# Editing a minibinder against an actinomycete protein phosphatase

The target was a serine/threonine protein phosphatase from Actinomycetes, or possibly one domain of it.

Target sequence: MSAPPPEGLPDPEDVFDHLRREDGEHVGYIEMSADGRFIPYDRLWVRRSEAMELDEAEAVLDAIGLRLLAEDWLLEEDDLQTGEASWTRVRIREIHRDRVIVARAMEDLSATNIAKSVDLIGAIELPLPTTRLRSAS

Starting binder sequence: SYEQYLRFLEKRKRIAMEKGTERSKSRFETMYQLALEDLEKEDIDPEVRREAIEEANRMRREVFGQ

Here is the predicted structure of the unmutated complex.
Amino acid sequence: MSAPPPEGLPDPEDVFDHLRREDGEHVGYIEMSADGRFIPYDRLWVRRSEAMELDEAEAVLDAIGLRLLAEDWLLEEDDLQTGEASWTRVRIREIHRDRVIVARAMEDLSATNIAKSVDLIGAIELPLPTTRLRSAS
Amino acid sequence: SYEQYLRFLEKRKRIAMEKGTERSKSRFETMYQLALEDLEKEDIDPEVRREAIEEANRMRREVFGQ
């Protein structure tokens, strides 16, 4: 059974990168629908609103900005012994168009030398969009 | 902003010229009309508005072979 494409990914032809005017930072994506309305997606490809006017979609993404990089996130990991989901605190290290790289927070790694080594080895790459990340709020 | 509409319109132009499909041209035309509508509403210098309309019209001529 083939899986459908990931939910929420628009046709690339209909998608524009949204660059914040003040600094040129890539803060998200905007999809133009066939009826000429606009849907904002953040850098993790999460849909942030219903279809709206372009200026409104831009404002939504500008308000979010790059806060994603400054926040803690919870990463879903499977506990191999129980089969139940567990949630590990992570920070986002890199965001690419099709993937995100996260690393565990320093407190979860315990020791300075171990934490440094695990950060270098333990970075986790997730395809985007993903259901394995949620806000730590 | 009208600058963002023009940037998006340029991307749609490139897609329409590359693919030449009815869909790609229809999407260009939709974006073009939205850009003109925004230019009418935006509070900008009339000279800037005229230049932006001329730029949008130039792109349209490229897509439709004029």

No binding measurements entered this account; every structure and every effect was a prediction.

Mutant 1. The binder received asparagine in place of Leu34, a helix 2 residue that lay against the target's Gly36 and Phe38. With this edit introduced, binding was predicted to weaken greatly relative to the starting design. No reliable bound arrangement emerged. A short, polar amide was probably a poor substitute for leucine against an aromatic ring.

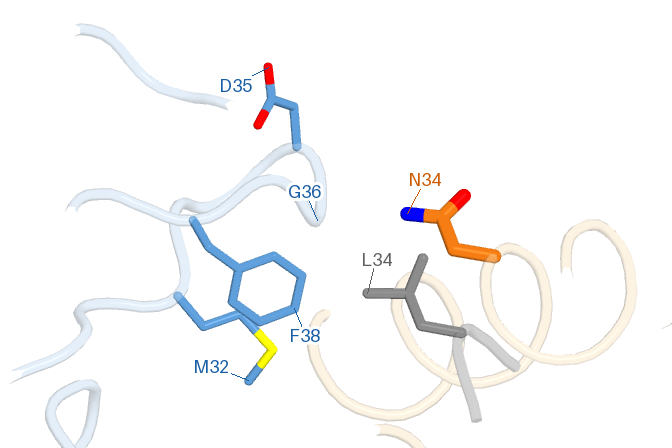
Asparagine (orange) in place of the binder's Leu34 (gray), with target residues Met32, Asp35, Gly36 and Phe38 (blue). In every panel, a dashed line is a polar contact in that particular model; some don't hold up in repeat predictions, and the text doesn't count them.

Mutant 2. Tyrosine in place of Gln4 was combined with serine in place of Arg27. On helix 1, Gln4 had hydrogen-bonded to the target's His18 and touched its Glu58; on helix 2, Arg27 had formed a salt bridge with the target's Asp14 and touched its Ala34. The modelled complex was likely much looser than with the starting design, and its geometry was uncertain. Either the lost charge pair or the bulky new ring could have been responsible.

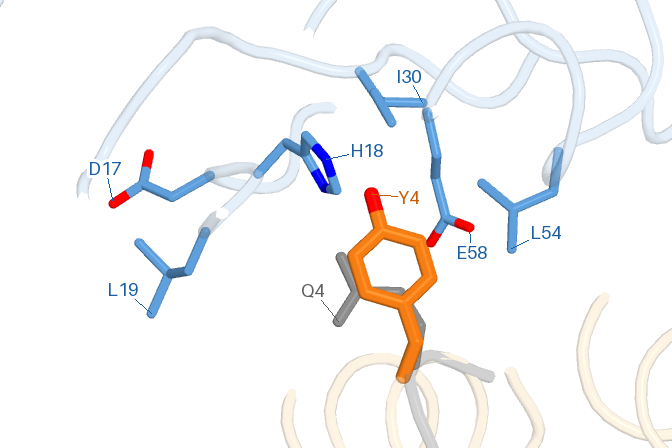
Tyrosine in place of Gln4, overlaid on the earlier pose, near target residues His18, Leu19 and Glu58.

Mutant 3. The edits were leucine in place of Arg12 and glutamine in place of Met31. On helix 1, Arg12 had hydrogen-bonded to the target's Glu13 backbone, paired with its Asp14 and rested on its Phe16. Met31, on helix 2, had contacted the target's Met32 and Phe38. For this pair, predicted binding was far lower. The binder could not be placed with confidence, and the loss of a salt bridge could not be separated from that of a nonpolar contact.

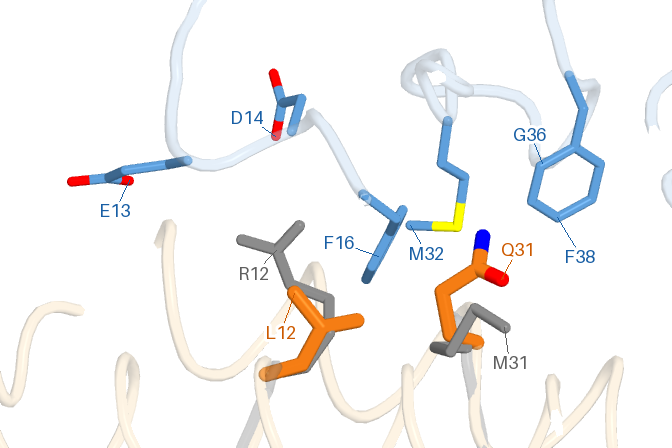
Leucine in place of Arg12 and glutamine in place of Met31, overlaid on the earlier pose, near target residues Asp14, Phe16, Met32 and Phe38.

Mutant 4. Leucine in place of Arg12 was now paired with valine in place of Thr30, a helix 2 residue touching the target's Met32. Predicted affinity went up, and this mutant became the best design so far. Leu12 only grazed the target's Met32, while Val30 kept threonine's contact with it. The binder shifted, losing polar links to the target's His18, Arg21 and Asp55 from its first few residues, while its Tyr5 reached the target's Phe16 and Glu58. A less polar surface may have suited the target's methionine, although neither edit was tested alone.

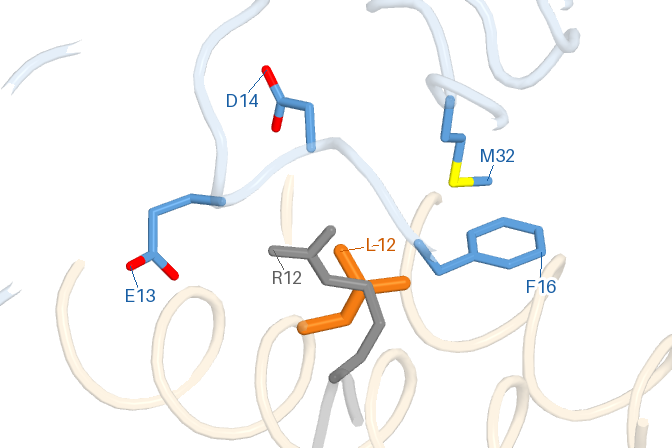
Leucine in place of Arg12, with target residues Glu13, Asp14, Phe16 and Met32.

Mutant 5. Phenylalanine in place of Lys19, on helix 1, accompanied leucine in place of Glu55, on helix 3. Neither old residue touched the target consistently in the best design so far. The edits were expected to weaken binding. The binder adopted a different pose, with Phe19 against the target's Pro12 and Glu13 and Leu55 making no lasting contact. The new packing apparently did not make up for the rearrangement.

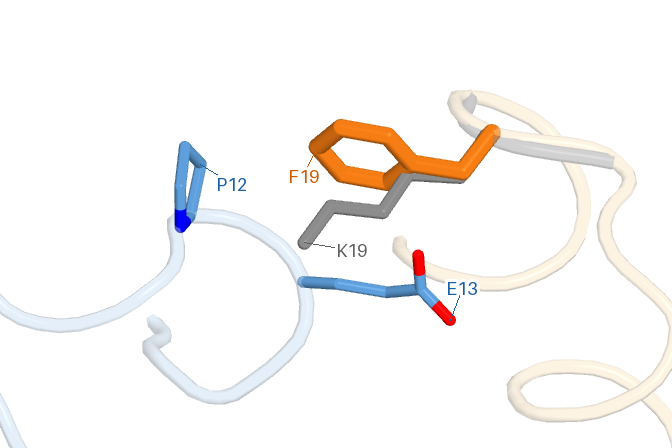
Phenylalanine in place of Lys19, with the old binder overlaid on the new pose, near target residues Pro12 and Glu13.

Mutant 6. The binder received phenylalanine in place of Arg27, which had paired with the target's Asp14, leaned on its Met32 and hydrogen-bonded to its backbone at Met32 and Ser33. With this edit introduced, binding was predicted to weaken sharply. No dependable pose was found. A phenyl ring offers neither positive charge nor hydrogen-bond donors, so arginine's polar interactions probably mattered more than its bulk.

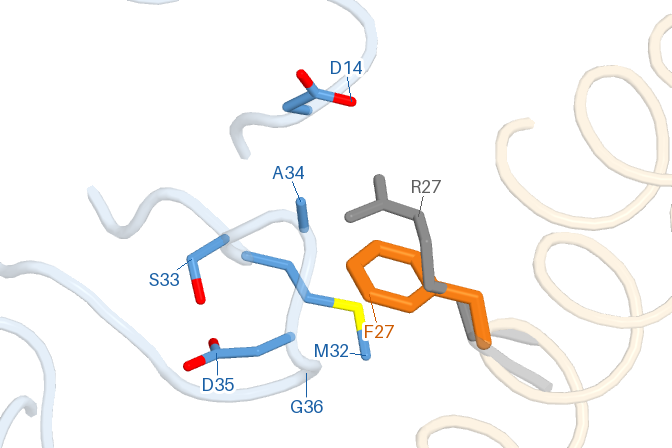
Phenylalanine in place of Arg27, overlaid on the earlier pose, near target residues Asp14, Met32 and Ser33.

Mutant 7. Phenylalanine in place of Tyr5 came with histidine in place of Met31. Tyr5, on helix 1, had lain against the target's Phe16 and Leu54 and hydrogen-bonded to its Arg21 and Glu58; Met31 had touched the target's Phe38. The computed complex was likely far looser than with the best design so far, and had no well-defined structure. Removing the tyrosine hydroxyl and making position 31 more polar were both plausible causes.

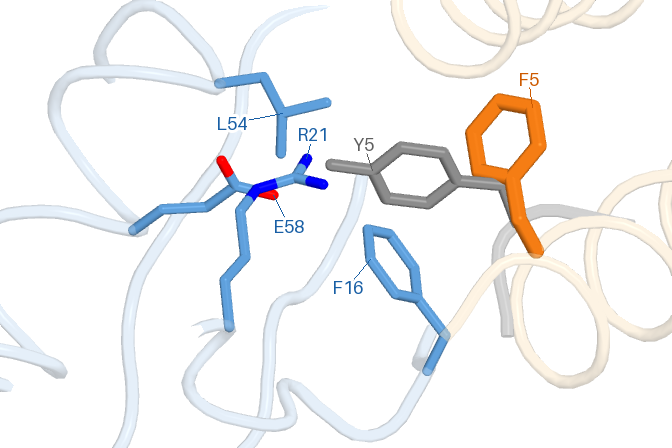
Phenylalanine in place of Tyr5, overlaid on the earlier pose, near target residues Phe16, Arg21, Leu54 and Glu58.

Mutant 8. The edit was threonine in place of Leu12, which had only brushed the target's Met32. For this edit, predicted binding was about steady, and leucine was retained. Thr12 met the target's Phe16 in a shifted pose, where the binder's Gln4 regained its hydrogen bond to the target's His18 and Tyr5 lost its bond to the target's Glu58. Position 12 seemed to tolerate a smaller uncharged side chain.

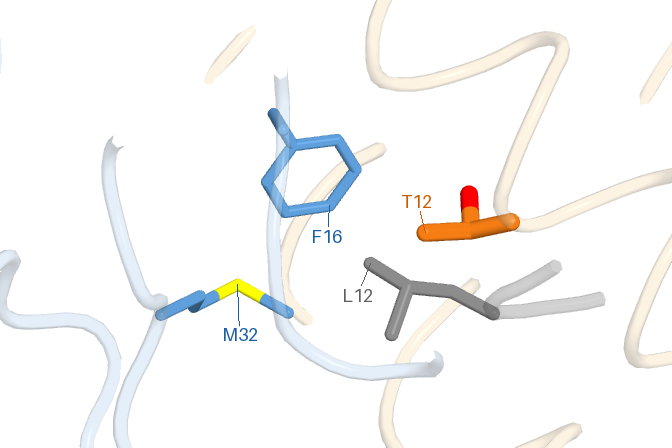
Threonine in place of Leu12, with target residues Phe16 and Met32.

Mutant 9. Helix 1 received methionine in place of Tyr5 and asparagine in place of Arg14. Tyr5 had supplied both packing and hydrogen bonds, and Arg14 had formed a salt bridge with the target's Glu13. Predicted affinity went down steeply. The model gave no trustworthy contacts. Methionine lacks tyrosine's ring and hydroxyl, and asparagine lacks arginine's charge, so either loss might have contributed.

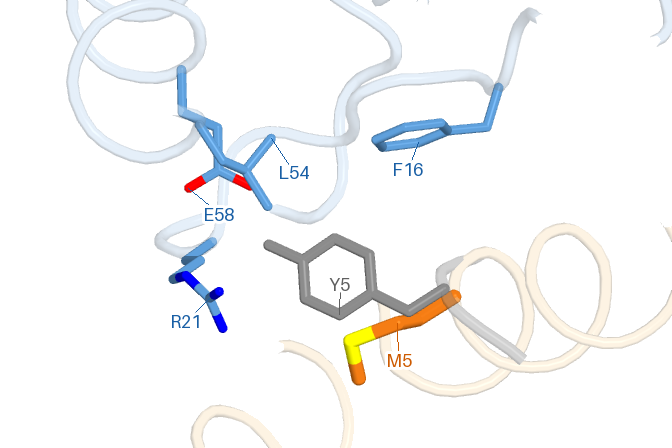
Methionine in place of Tyr5, overlaid on the earlier pose, near target residues Phe16, Arg21, Leu54 and Glu58.

Mutant 10. The sole edit was glutamine in place of Tyr5, the partner of the target's Phe16, Arg21, Leu54 and Glu58. It was expected to weaken binding greatly. The binder found no convincing position. Because glutamine can also form hydrogen bonds, the result suggested that tyrosine's ring or its reach was important.

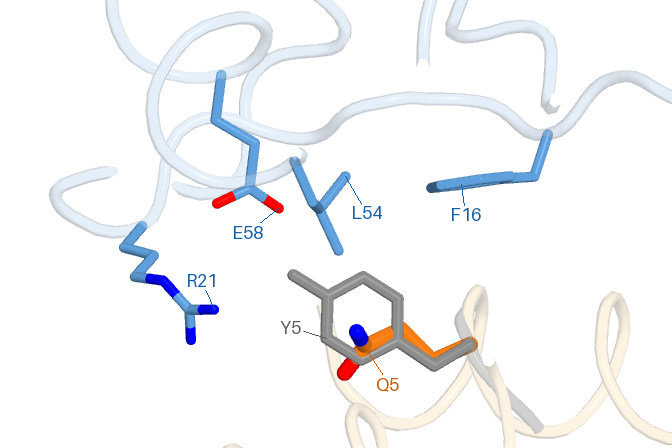
Glutamine in place of Tyr5, overlaid on the earlier pose, near target residues Phe16, Arg21, Leu54 and Glu58.

Mutant 11. Glutamine in place of Met31, which had rested on the target's Phe38, was now tested alone. With this edit introduced, binding was predicted to weaken severely. The bound geometry was unresolved. The two side chains are similar in length, so the likely cost was a polar amide on a nonpolar surface. This edit might also have accounted for mutant 3.

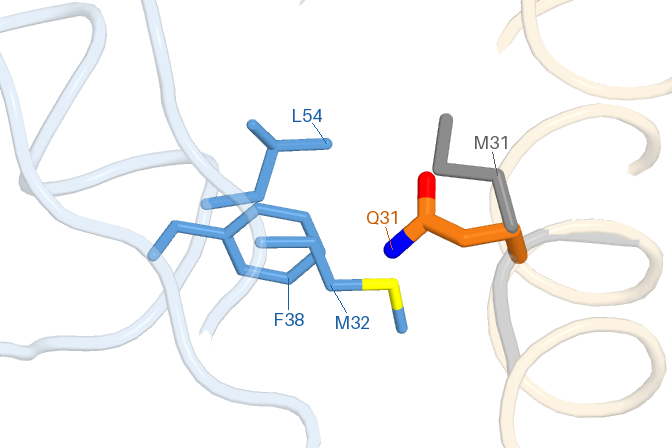
Glutamine in place of Met31, overlaid on the earlier pose, near target residues Met32, Phe38 and Leu54.

Mutant 12. Arginine in place of Tyr5 was combined with leucine in place of Phe8. One helical turn beyond Tyr5, Phe8 had contacted the target's Asp14, Val15, Phe16 and Met32. The modelled complex was likely much looser than with the best design so far. No credible pose remained, perhaps because both binder rings touching the target's Phe16 were gone. The share of each edit was unknown.

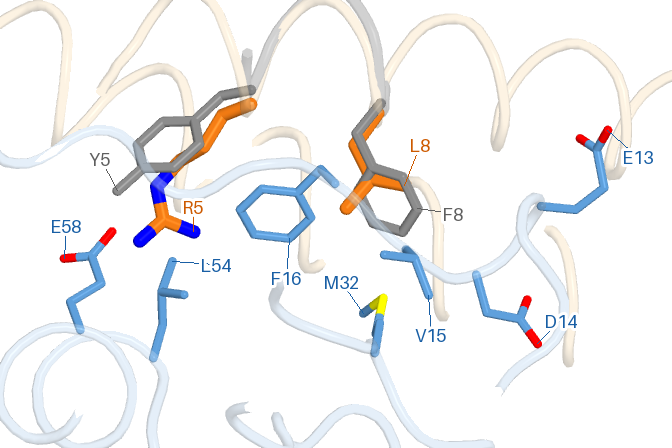
Arginine in place of Tyr5 and leucine in place of Phe8, overlaid on the earlier pose, near target residues Phe16, Met32, Leu54 and Glu58.

Mutant 13. The binder received glutamate in place of Tyr5, whose hydrogen-bond partners had been the target's Arg21 and Glu58. For this edit, predicted binding was far lower. The interface could not be modelled reliably. Repulsion from the target's Glu58 was possible, but neutral glutamine had fared similarly, making loss of the ring the simpler explanation.

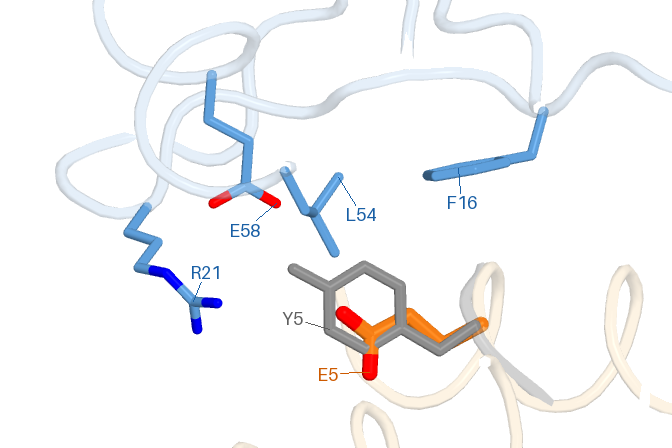
Glutamate in place of Tyr5, overlaid on the earlier pose, near target residues Phe16, Arg21, Leu54 and Glu58.

Mutant 14. The edit was methionine in place of Leu34, which in the best design so far touched the target's Phe38 and Leu54. It was expected to weaken binding. Met34 lay against the target's Gly36 and Phe38, and a shift drew the binder's Tyr5 away from the target's Phe16 and Glu58. Together with mutant 1, this suggested that leucine's branched shape mattered as well as its nonpolar character.

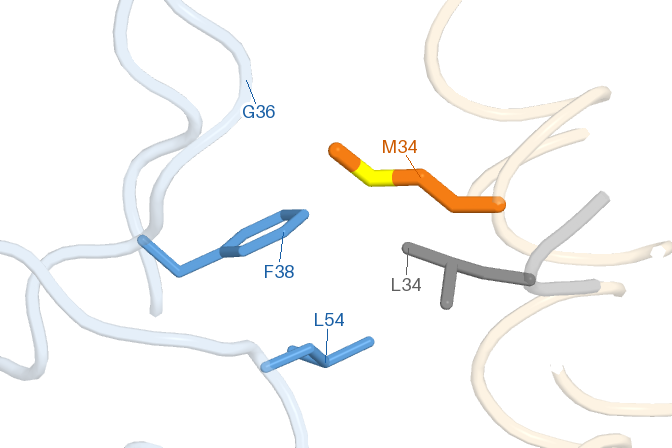
Methionine in place of Leu34, with target residues Gly36, Phe38 and Leu54.

Mutant 15. Helix 2 received glutamine in place of Asp38, which had formed a salt bridge with the target's Arg21. Predicted affinity went up, and the edit joined Leu12 and Val30 in the best design so far. Gln38 had no persistent partner, but the binder shifted so that its Gln4, Phe8 and Lys11 met the target's Glu58, Leu54 and Phe16, respectively. Contacts at position 38 did not explain the gain. Removing a negative charge may have helped, since Asp38 had lain near the target's Asp55 in the starting design.

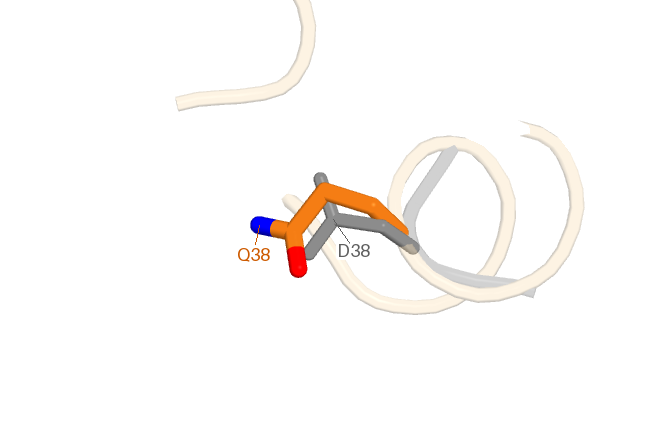
Glutamine in place of Asp38, with the old binder overlaid on the new pose and no target residue near enough to draw.

Mutant 16. The binder received proline in place of Leu12, which now rested on the target's Phe16. With this edit introduced, binding was predicted to weaken drastically. No clear bound structure emerged. Proline lacks the backbone amide hydrogen needed within a helix, and it probably distorted helix 1.

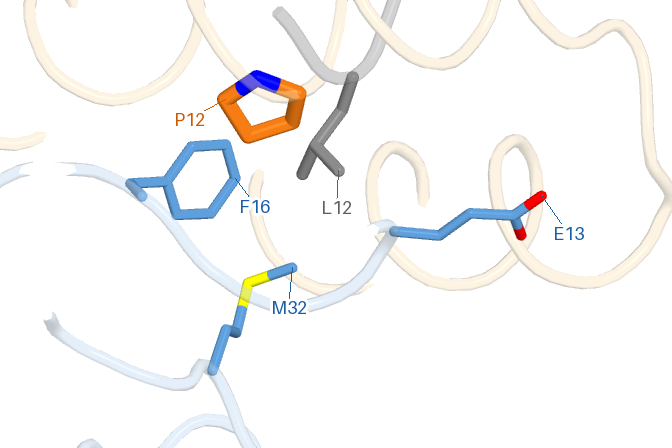
Proline in place of Leu12, with target residues Glu13, Phe16 and Met32.

Mutant 17. The edit was lysine in place of Leu12, again changing the contact with the target's Phe16. The computed complex was likely far looser than with the best design so far. Yet Lys12 reproduced the original arginine's interactions with the target's Glu13 backbone, Asp14 and Phe16, while the binder's Met31 lost contact with that phenylalanine. These contacts did not readily explain so large a drop. Stripping water from a charge beside a nonpolar patch may have cost more than the salt bridge returned.

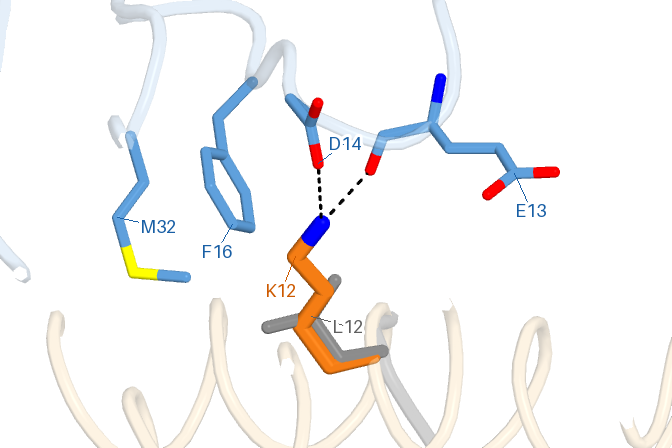
Lysine in place of Leu12, with target residues Glu13, Asp14, Phe16 and Met32.

Mutant 18. The binder received leucine in place of Met31, which had touched the target's Phe16, Met32 and Phe38. For this edit, predicted binding was roughly steady, and methionine was kept. Leu31 contacted only the target's Met32. Set beside the glutamine result, this implied that nonpolar character mattered more here than exact shape.

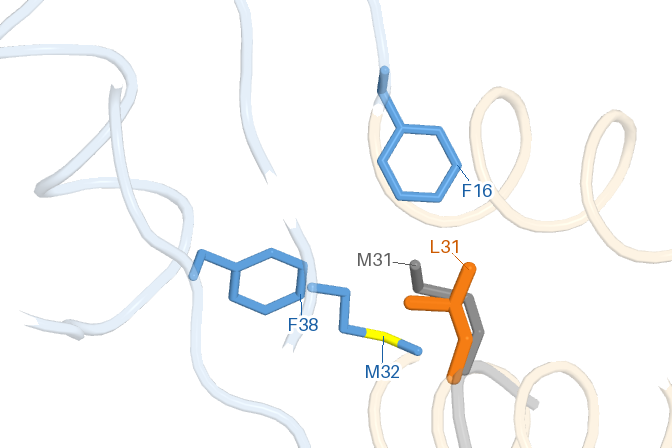
Leucine in place of Met31, with target residues Phe16, Met32 and Phe38.

Mutant 19. Helix 1 received asparagine in place of Ile15, which had lain against the target's Glu13. Predicted affinity went up, and the edit was kept. Asn15 touched the target's Phe16 in a shifted pose. The binder's Gln4 and Arg7 reached the target's Asp55 and Arg21, respectively, the latter bringing like charges together, while its Lys11 left the target's Val15 and Phe16 and its Lys19 left the target's Glu13. A polar residue may have suited this acidic edge better, although the contacts offered no clear explanation.

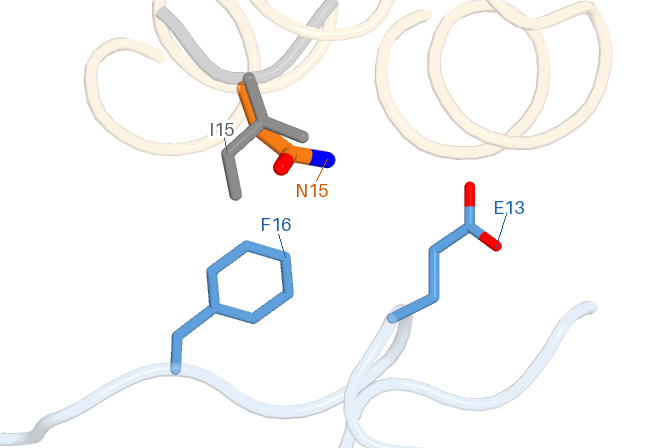
Asparagine in place of Ile15, with the old binder overlaid on the new pose, near target residues Glu13 and Phe16.

Mutant 19 was the best design overall, carrying leucine in place of Arg12, asparagine in place of Ile15, valine in place of Thr30 and glutamine in place of Asp38. Its interface was modelled with confidence, and its predicted binding was far better than that of the starting design.

Final binder sequence: SYEQYLRFLEKLKRNAMEKGTERSKSRFEVMYQLALEQLEKEDIDPEVRREAIEEANRMRREVFGQ

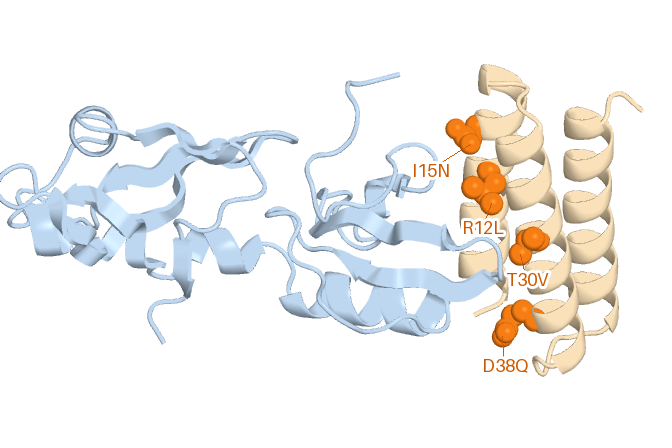
The final complex, with the target pale blue, the binder pale orange and side chains that differ from the start as orange spheres.

The predictions favored a binder whose first two helices covered the target's nonpolar patch of Phe16, Ile30, Met32, Phe38 and Leu54. The binder's Phe8 spanned this patch, although it was never edited alone. Around it, the preferred binder residues were tyrosine at position 5, methionine or leucine at 31, and leucine at 34. Position 12 accepted uncharged leucine or threonine, and valine at 30 was supported only in combination with Leu12.

At the rim, the predictions favored keeping the binder's Arg27 against the target's Asp14 and nearby backbone; the binder's untested Arg23 also paired with acidic target residues there. Neutral amides were preferred at binder positions 15 and 38. The choices to avoid were nonaromatic residues at 5, polar residues at 31 or 34, methionine at 34, phenylalanine at 27, and proline or lysine at 12, even though lysine offered an extra salt bridge.